# Side-chain recognition between a nanobody and UPF0102 protein IW254_000849

The target was UPF0102 protein IW254_000849 from Corynebacterium.

Target sequence: MSTHTADLGVTGERIARQFYEDGGFKLIDANYRSKAGEIDLIVGSDPGSGPANVVFVEVKTRRGRGFGTVESVSHRKMARMRKVAAEWLRGKPLVDVRFDVVEVLIRDHDDHAQLRVFQGVDDGSC

Starting nanobody, numbered sequentially rather than by an antibody scheme: QVQLVESGGGLVQAEGSLRLSCLVSGDIEVVFGMGWYRQAPGKQREFVARISGSGTTKYADSVRGRFTISKDNSKKTLYLQMGSLQPEDTAVYYCRLQGVYDYWGQGTQVTVSS

Predicted structure:
Amino acid sequence: MSTHTADLGVTGERIARQFYEDGGFKLIDANYRSKAGEIDLIVGSDPGSGPANVVFVEVKTRRGRGFGTVESVSHRKMARMRKVAAEWLRGKPLVDVRFDVVEVLIRDHDDHAQLRVFQGVDDGSC
Amino acid sequence: QVQLVESGGGLVQAEGSLRLSCLVSGDIEVVFGMGWYRQAPGKQREFVARISGSGTTKYADSVRGRFTISKDNSKKTLYLQMGSLQPEDTAVYYCRLQGVYDYWGQGTQVTVSS
């Protein structure tokens, strides 16, 4: 097991990707970057040529014994995700869009992984 | 500049109906969704209804079955049809557009008398 921080993030993103793929989503892109920022995962569920439902995913990976307290998604982070998502969507057909946050906890000493998923963080259904 | 202007609010008796409109003007590059929110005096603003770009709808439990959200893309207008109105529906109703920025209208007052 590498102790490098990039290795932890890569592991967390792989685990998060598998979660969406197990749920019937397909990976569209990973680590998409633009001048406005980056998005860790872009997944979709659509049998056609363009995704009918596209999910933009932020992945937060940590090592420890537990998740700790739930942290809200800041307005600044949401604004960044919207800008990057809008750039990705430019020129594409209209689709349903969702923003998710996935927390991946990799346990100390045994490397088991746990997920905590917050779906639709920008939908305003709170 | 993107602007959202609500209309259709007013005073109505219990069990009455109202139709709210939200006119969208300006250049919008992308729309992630649109919705209605409301705020009664002394309370936090709460979700009422949302419609996605493709037309998928979602409602708060308190209004499901009584309110219907819809849109007319040709008129750039979002609607909220409110039926079976009760005094607890009294609030300022706000239109929201999820775009690159989060856009809000000025609000329209709905007052339901008993």

All structures, and the effect of every sequence change, were computed rather than measured.

## 1. G53->I

In the starting nanobody, G53 of CDR2 only grazed target L94. Isoleucine here was predicted to strengthen binding, and this candidate became the reference. I53 packed against L94 and made a backbone hydrogen bond to target D96, while binder T56 lost its bond to D96. Replacing flexible glycine may have steadied the loop beside the target's strand.

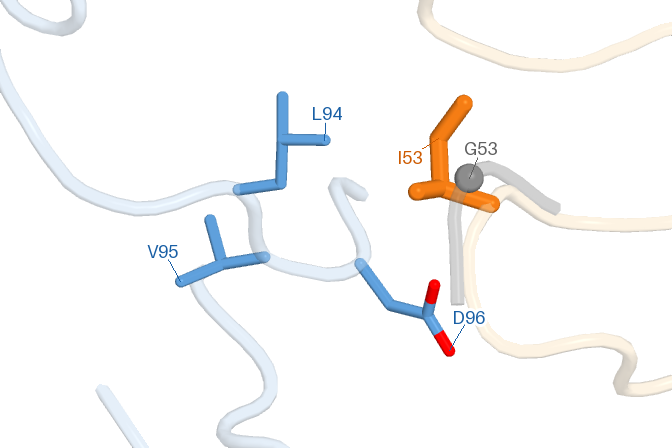
G53->I beside target L94, V95 and D96, with the old side chain gray, the new one orange and target residues blue. In every panel, a dashed line is a polar contact in that particular model; a bond that most other predictions lack is treated as absent in the text.

## 2. V100->I

Binder V100, in CDR3, rested against K83 on a target helix. With isoleucine, predicted binding was essentially unchanged, so valine stayed. The longer side chain also reached target A86, but that extra contact apparently added little.

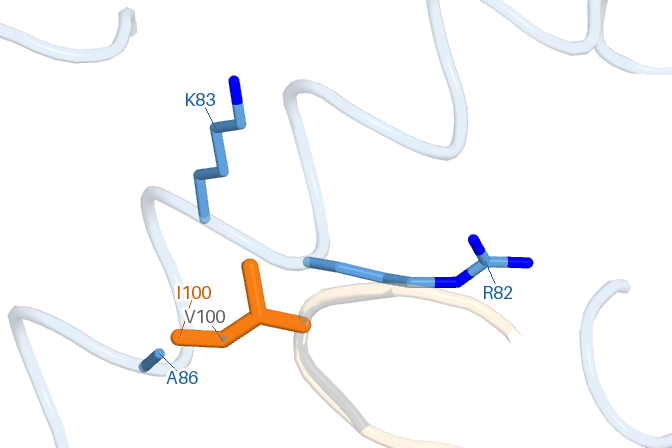
V100->I with target R82, K83 and A86.

## 3. D102->N

D102 of CDR3 formed a salt bridge with target R82. Its neutral counterpart was predicted to bind worse and was dropped. N102 scarcely met R82, and a new backbone hydrogen bond from binder V100 to R82 did not compensate. The lost charge pairing was the likely cost in this setting.

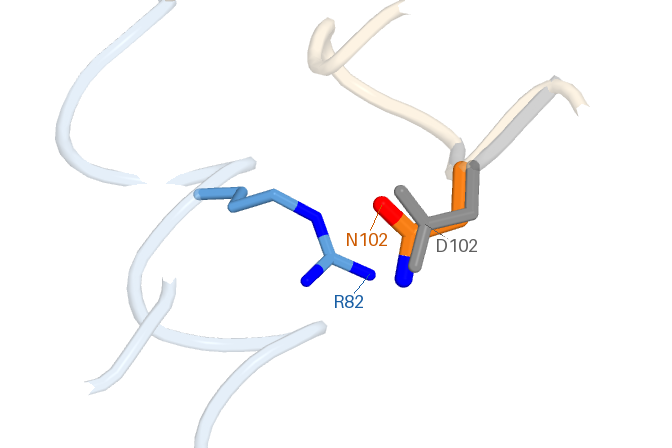
D102->N with target R82.

## 4. F32->R

F32 of CDR1 lay against target R82, A85, L89, V97 and F99, a largely nonpolar patch spanning helix and strand. Arginine was predicted to weaken binding greatly and was rejected. No reliable bound arrangement emerged. A positive charge probably suited neither the hydrophobic surface nor the neighboring R82.

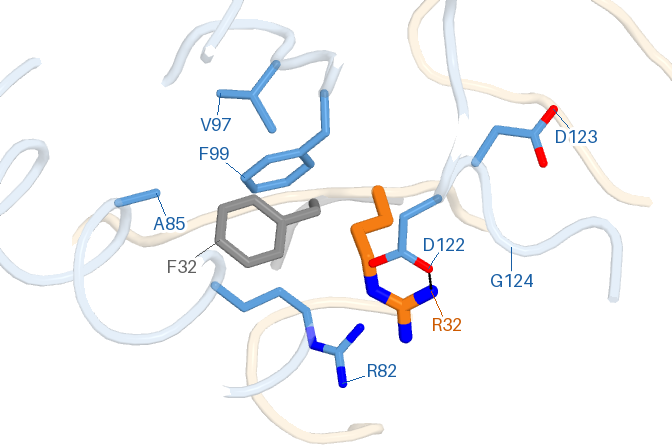
F32->R with target R82, A85, V97, F99 and D122 to G124.

## 5. F32->Y

This substitution added a hydroxyl to the binder ring occupying that same patch. The candidate was a far poorer predicted binder, and phenylalanine remained. The model could not place the nanobody with confidence, so contacts offered no explanation. Accommodating the hydroxyl may have required an adjustment that this reference did not readily make.

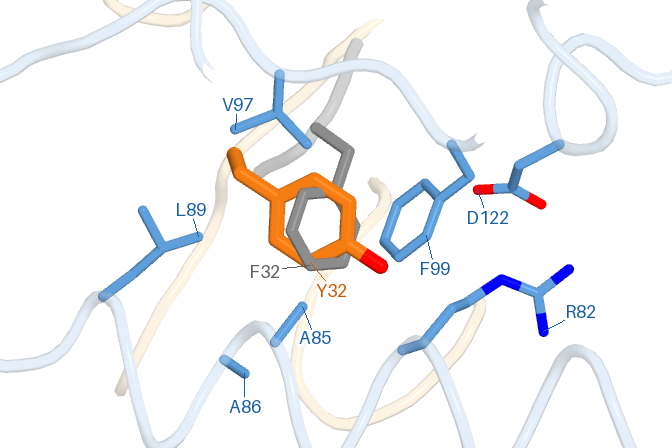
F32->Y among target R82, A85, A86, L89, V97, F99 and D122.

## 6. S52->H, T56->N and R96->F

In CDR2, S52 hydrogen-bonded to target D96, which T56 only brushed. In CDR3, R96 formed a salt bridge with target D122 but lay near the like-charged R82. Predicted binding was much weaker with the three substitutions, and none was kept. With no dependable model of the complex, the loss could not be assigned to any one of them.

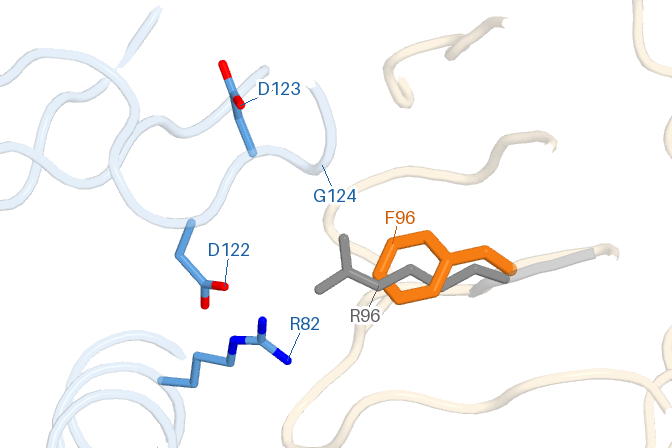
R96->F with target R82, D122, D123 and G124.

## 7. V100->K

Lysine replaced the binder valine that leaned on target K83. The candidate was predicted to bind about as well as the reference, which stood. K100 packed against K83 and A86 while bringing its charge near target R90. Either packing and repulsion offset each other, or neither mattered much here.

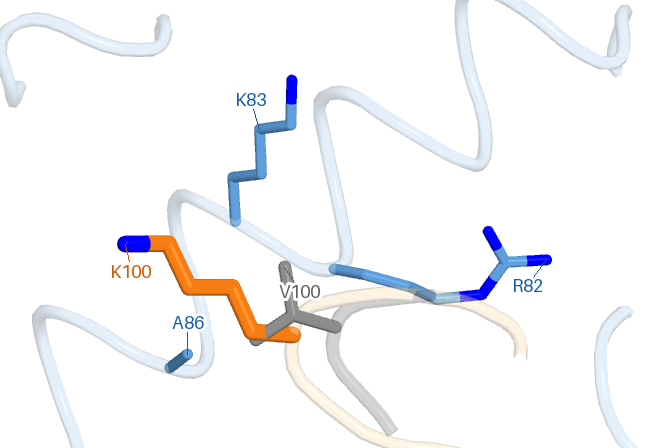
V100->K with target R82, K83 and A86.

## 8. I53->S

Binder I53 supplied packing against target L94 and a backbone hydrogen bond to D96. Serine made no appreciable difference to predicted binding, and isoleucine was retained. S53 only skimmed target L94, V95 and D96, and binder Y37 lost its bond to the D123 backbone. This suggested that the earlier gain owed more to replacing glycine than to hydrophobic bulk.

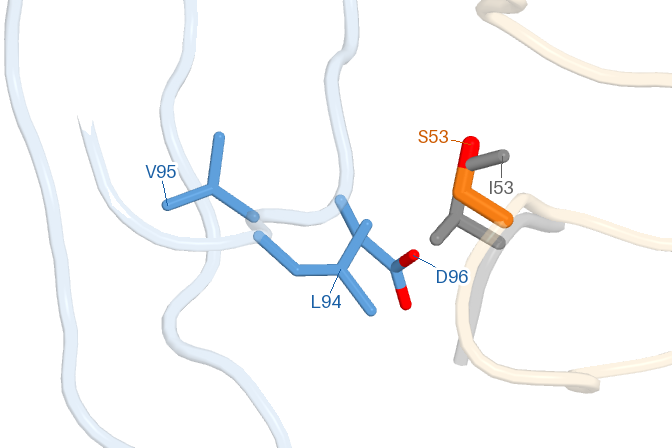
I53->S with target L94, V95 and D96.

## 9. R96->W

Binder R96 sat between an attractive target charge, D122, and a repulsive one, R82. The tryptophan candidate was expected to be a stronger binder and became the reference.

W96 itself made only glancing contact with target R82 and D123. Elsewhere, binder K58 gained packing and a salt bridge with D123, and binder G99 gained a backbone hydrogen bond to R82. Binder Y37 lost its bond to D123, and I53 its packing on L94. Relief of the repulsion, with the accompanying rearrangement, plausibly outweighed the lost salt bridge to D122.

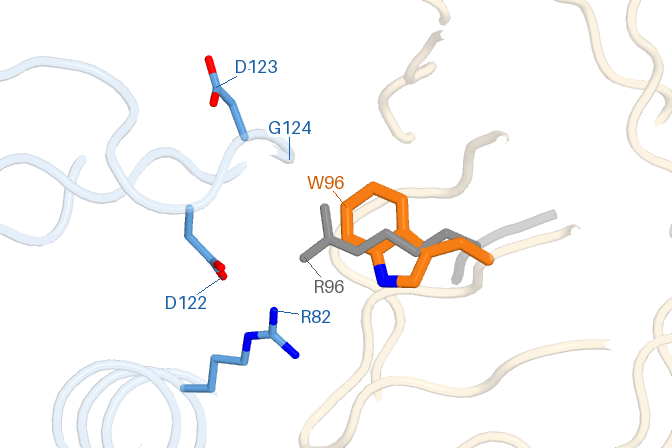
R96->W with target R82, D122, D123 and G124.

## 10. S54->R, Y101->D and D102->S

S54 of CDR2 touched target P51 and hydrogen-bonded to D96 through both backbone and side chain. In CDR3, Y101 packed against target K83, and D102 paired with R82. Together, the substitutions were predicted to weaken binding and were discarded.

R54 lay against target A52 and D96 but kept only the backbone bond. Neither D101 nor S102 held a stable contact, and binder Q98 lost its bonds to target D122. Any of these losses could have contributed.

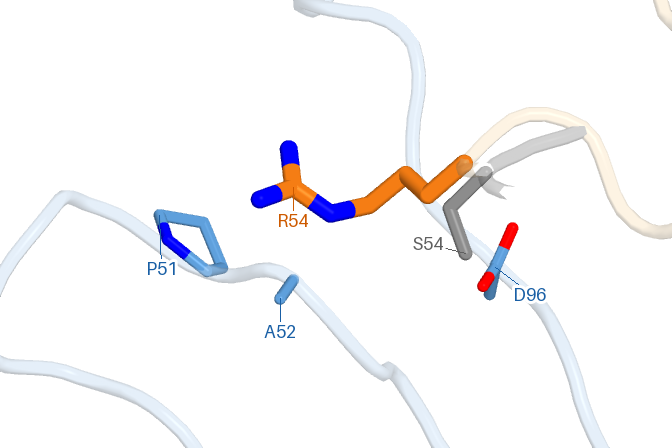
S54->R with target P51, A52 and D96.

## 11. E29->L, F32->I and V100->F

In this reference, E29 of CDR1 was only marginally in contact with target R90. Binder F32 covered the nonpolar patch, and V100 met target K83. The candidate was predicted to bind far worse and was set aside. It had no convincing bound position. Loss of the ring at 32 was a reasonable suspect, but the other substitutions could not be excluded.

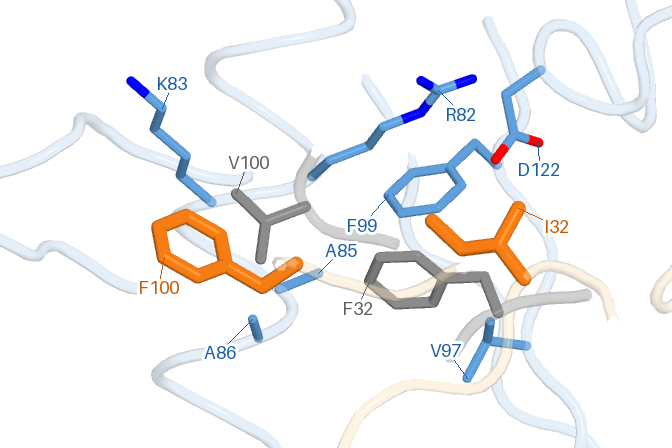
F32->I and V100->F with target R82, K83, A85, A86, V97, F99 and D122.

## 12. I53->V

Binder I53 now engaged target D96 through its backbone alone. Shortening it to valine left predicted binding about level, and the reference was unchanged. V53 packed against target L94, again suggesting that this contact by itself counted for little.

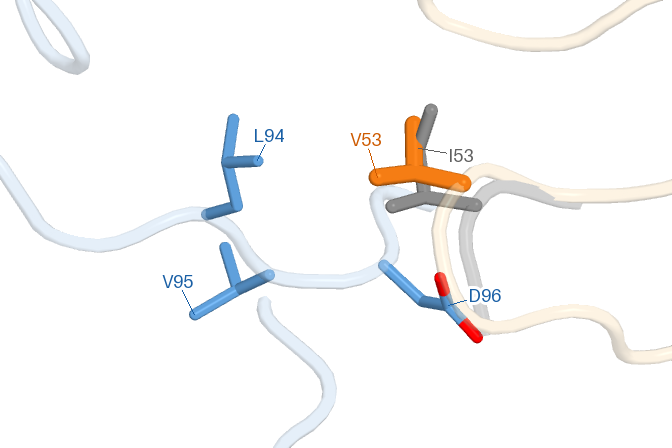
I53->V with target L94, V95 and D96.

## 13. I53->R, T56->R and G99->A

Binder I53 had its backbone bond to target D96, T56 hardly reached that aspartate, and G99 made a backbone bond to target R82. Predicted binding was stronger, and all three substitutions entered the new reference.

R53 kept the D96 bond, packed against target L94 and hydrogen-bonded to the V95 backbone. R56 formed a salt bridge with D96 and hydrogen bonds to target N53 and the P51 backbone. A99 preserved the bond to R82. Long side chains with several hydrogen-bond donors appeared to suit this acidic residue and its neighboring carbonyls, although no substitution's share was isolated.

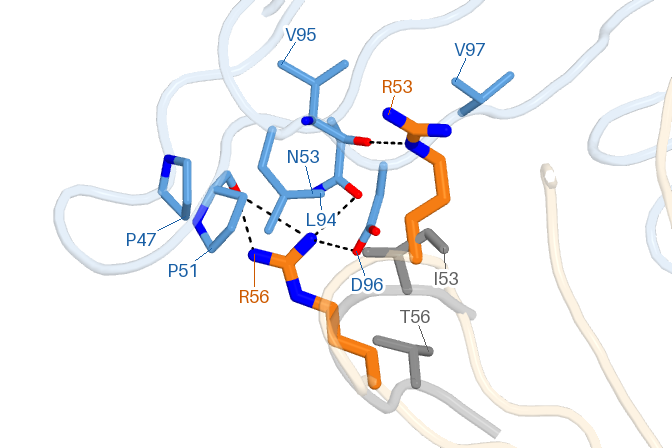
I53->R and T56->R with target P47, P51, N53 and L94 to V97.

## 14. E29->Q, R56->K and V100->T

In the new reference, binder E29 formed a salt bridge with target R90, and R56 linked target P51, N53 and D96. Binder V100 packed against K83 and made a backbone bond to R82. This combination was a poorer predicted binder and was not adopted.

Q29 had no lasting contact. K56 held P51 and D96 but lost target N53, while T100 retained only the K83 packing. Binder K58 also lost its salt bridge to target D123. These scattered polar losses probably outweighed the contacts gained elsewhere.

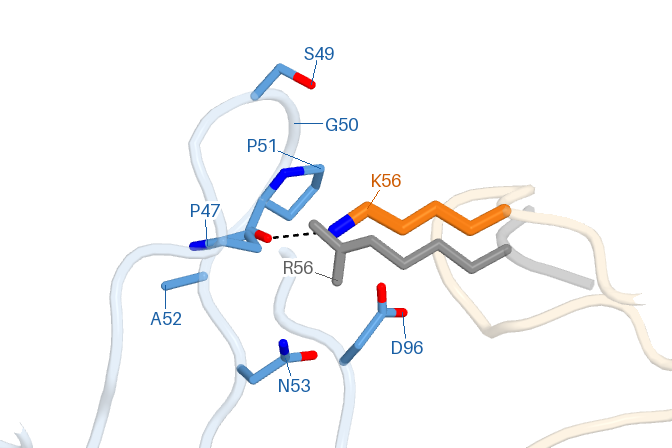
R56->K with target P47, S49 to N53, and D96.

## 15. R53->Q

Binder R53 lay along target L94 and hydrogen-bonded to V95 and D96. Glutamine was expected to give a weaker binder, so arginine stayed. Q53 kept the packing but neither hydrogen bond. This single substitution supported a contribution from arginine, probably through its reach to the strand's backbone.

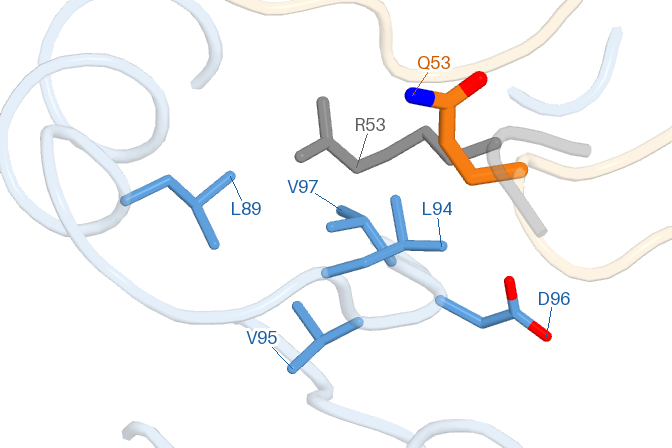
R53->Q with target L89 and L94 to V97.

## 16. V100->I

Isoleucine was tried again at binder position 100, where valine now touched both target R82 and K83. Predicted binding held roughly steady, and the substitution was not carried forward. I100 reproduced the backbone bond and the packing, so its extra carbon seemed to offer nothing.

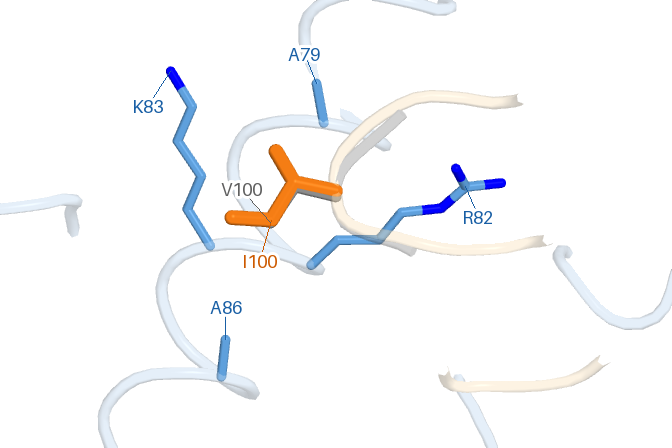
V100->I with target A79, R82, K83 and A86.

## 17. F32->Y, V100->I and D102->N

Binder F32 covered target R82, A85, A86, L89, V97 and F99. V100 contacted R82 and K83, and D102 formed its salt bridge with R82. The candidate was predicted to bind about as well as the reference, which was retained.

Y32 kept much of the packing and hydrogen-bonded to the backbones of target R82 and A86. I100 behaved like valine, while N102 lost the salt bridge. Both F32->Y and D102->N had weakened predicted binding in an earlier reference. The reinforced CDR2 contacts may have buffered them here, but the combination left that uncertain.

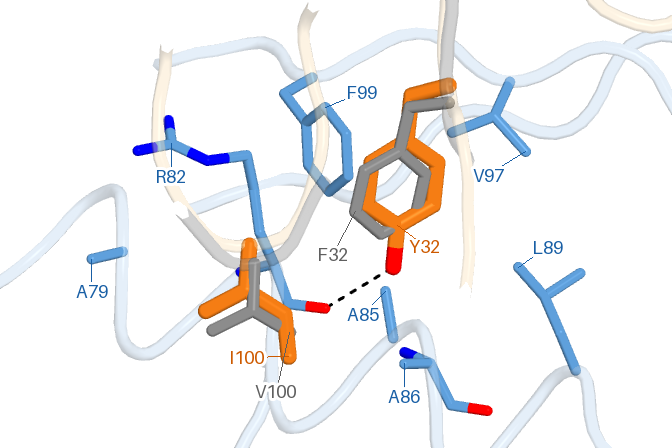
F32->Y and V100->I with target A79, R82, A85, A86, L89, V97 and F99.

## The resulting nanobody

Candidate 13 was the best overall, differing from the start by G53->R, T56->R, R96->W and G99->A. It was predicted to bind far better than the starting nanobody, with moderate confidence in the modelled interface.

Final sequence: QVQLVESGGGLVQAEGSLRLSCLVSGDIEVVFGMGWYRQAPGKQREFVARISRSGRTKYADSVRGRFTISKDNSKKTLYLQMGSLQPEDTAVYYCWLQAVYDYWGQGTQVTVSS

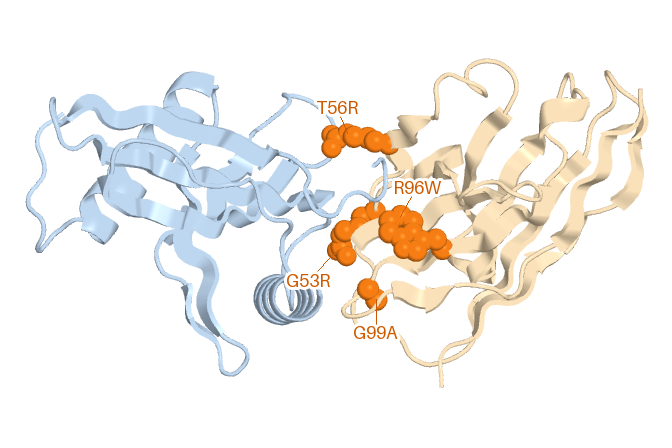
The final complex, with the target pale blue, the binder pale orange and side chains that differ from the start as orange spheres.

## What the target wants from a binder

The predictions favored an aromatic ring at binder position 32, over the patch around target L89, V97 and F99. Phenylalanine was the dependable choice, tyrosine was tolerated only in one later combination, and arginine was strongly disfavored.

Around target D96, they favored a cluster of hydrogen-bond donors: small serines at binder positions 52 and 54, and arginines at 53 and 56. The evidence for arginine was more direct at 53, where glycine and glutamine were the residues to avoid.

Near target R82, they favored tryptophan over arginine at binder position 96, and aspartate was the safer residue at 102. Binder E29, K58 and Q98 supplied polar links to target R90, D123 and D122, respectively, though none was tested alone. Position 100 accepted valine, isoleucine or lysine, and added packing there brought no predicted gain.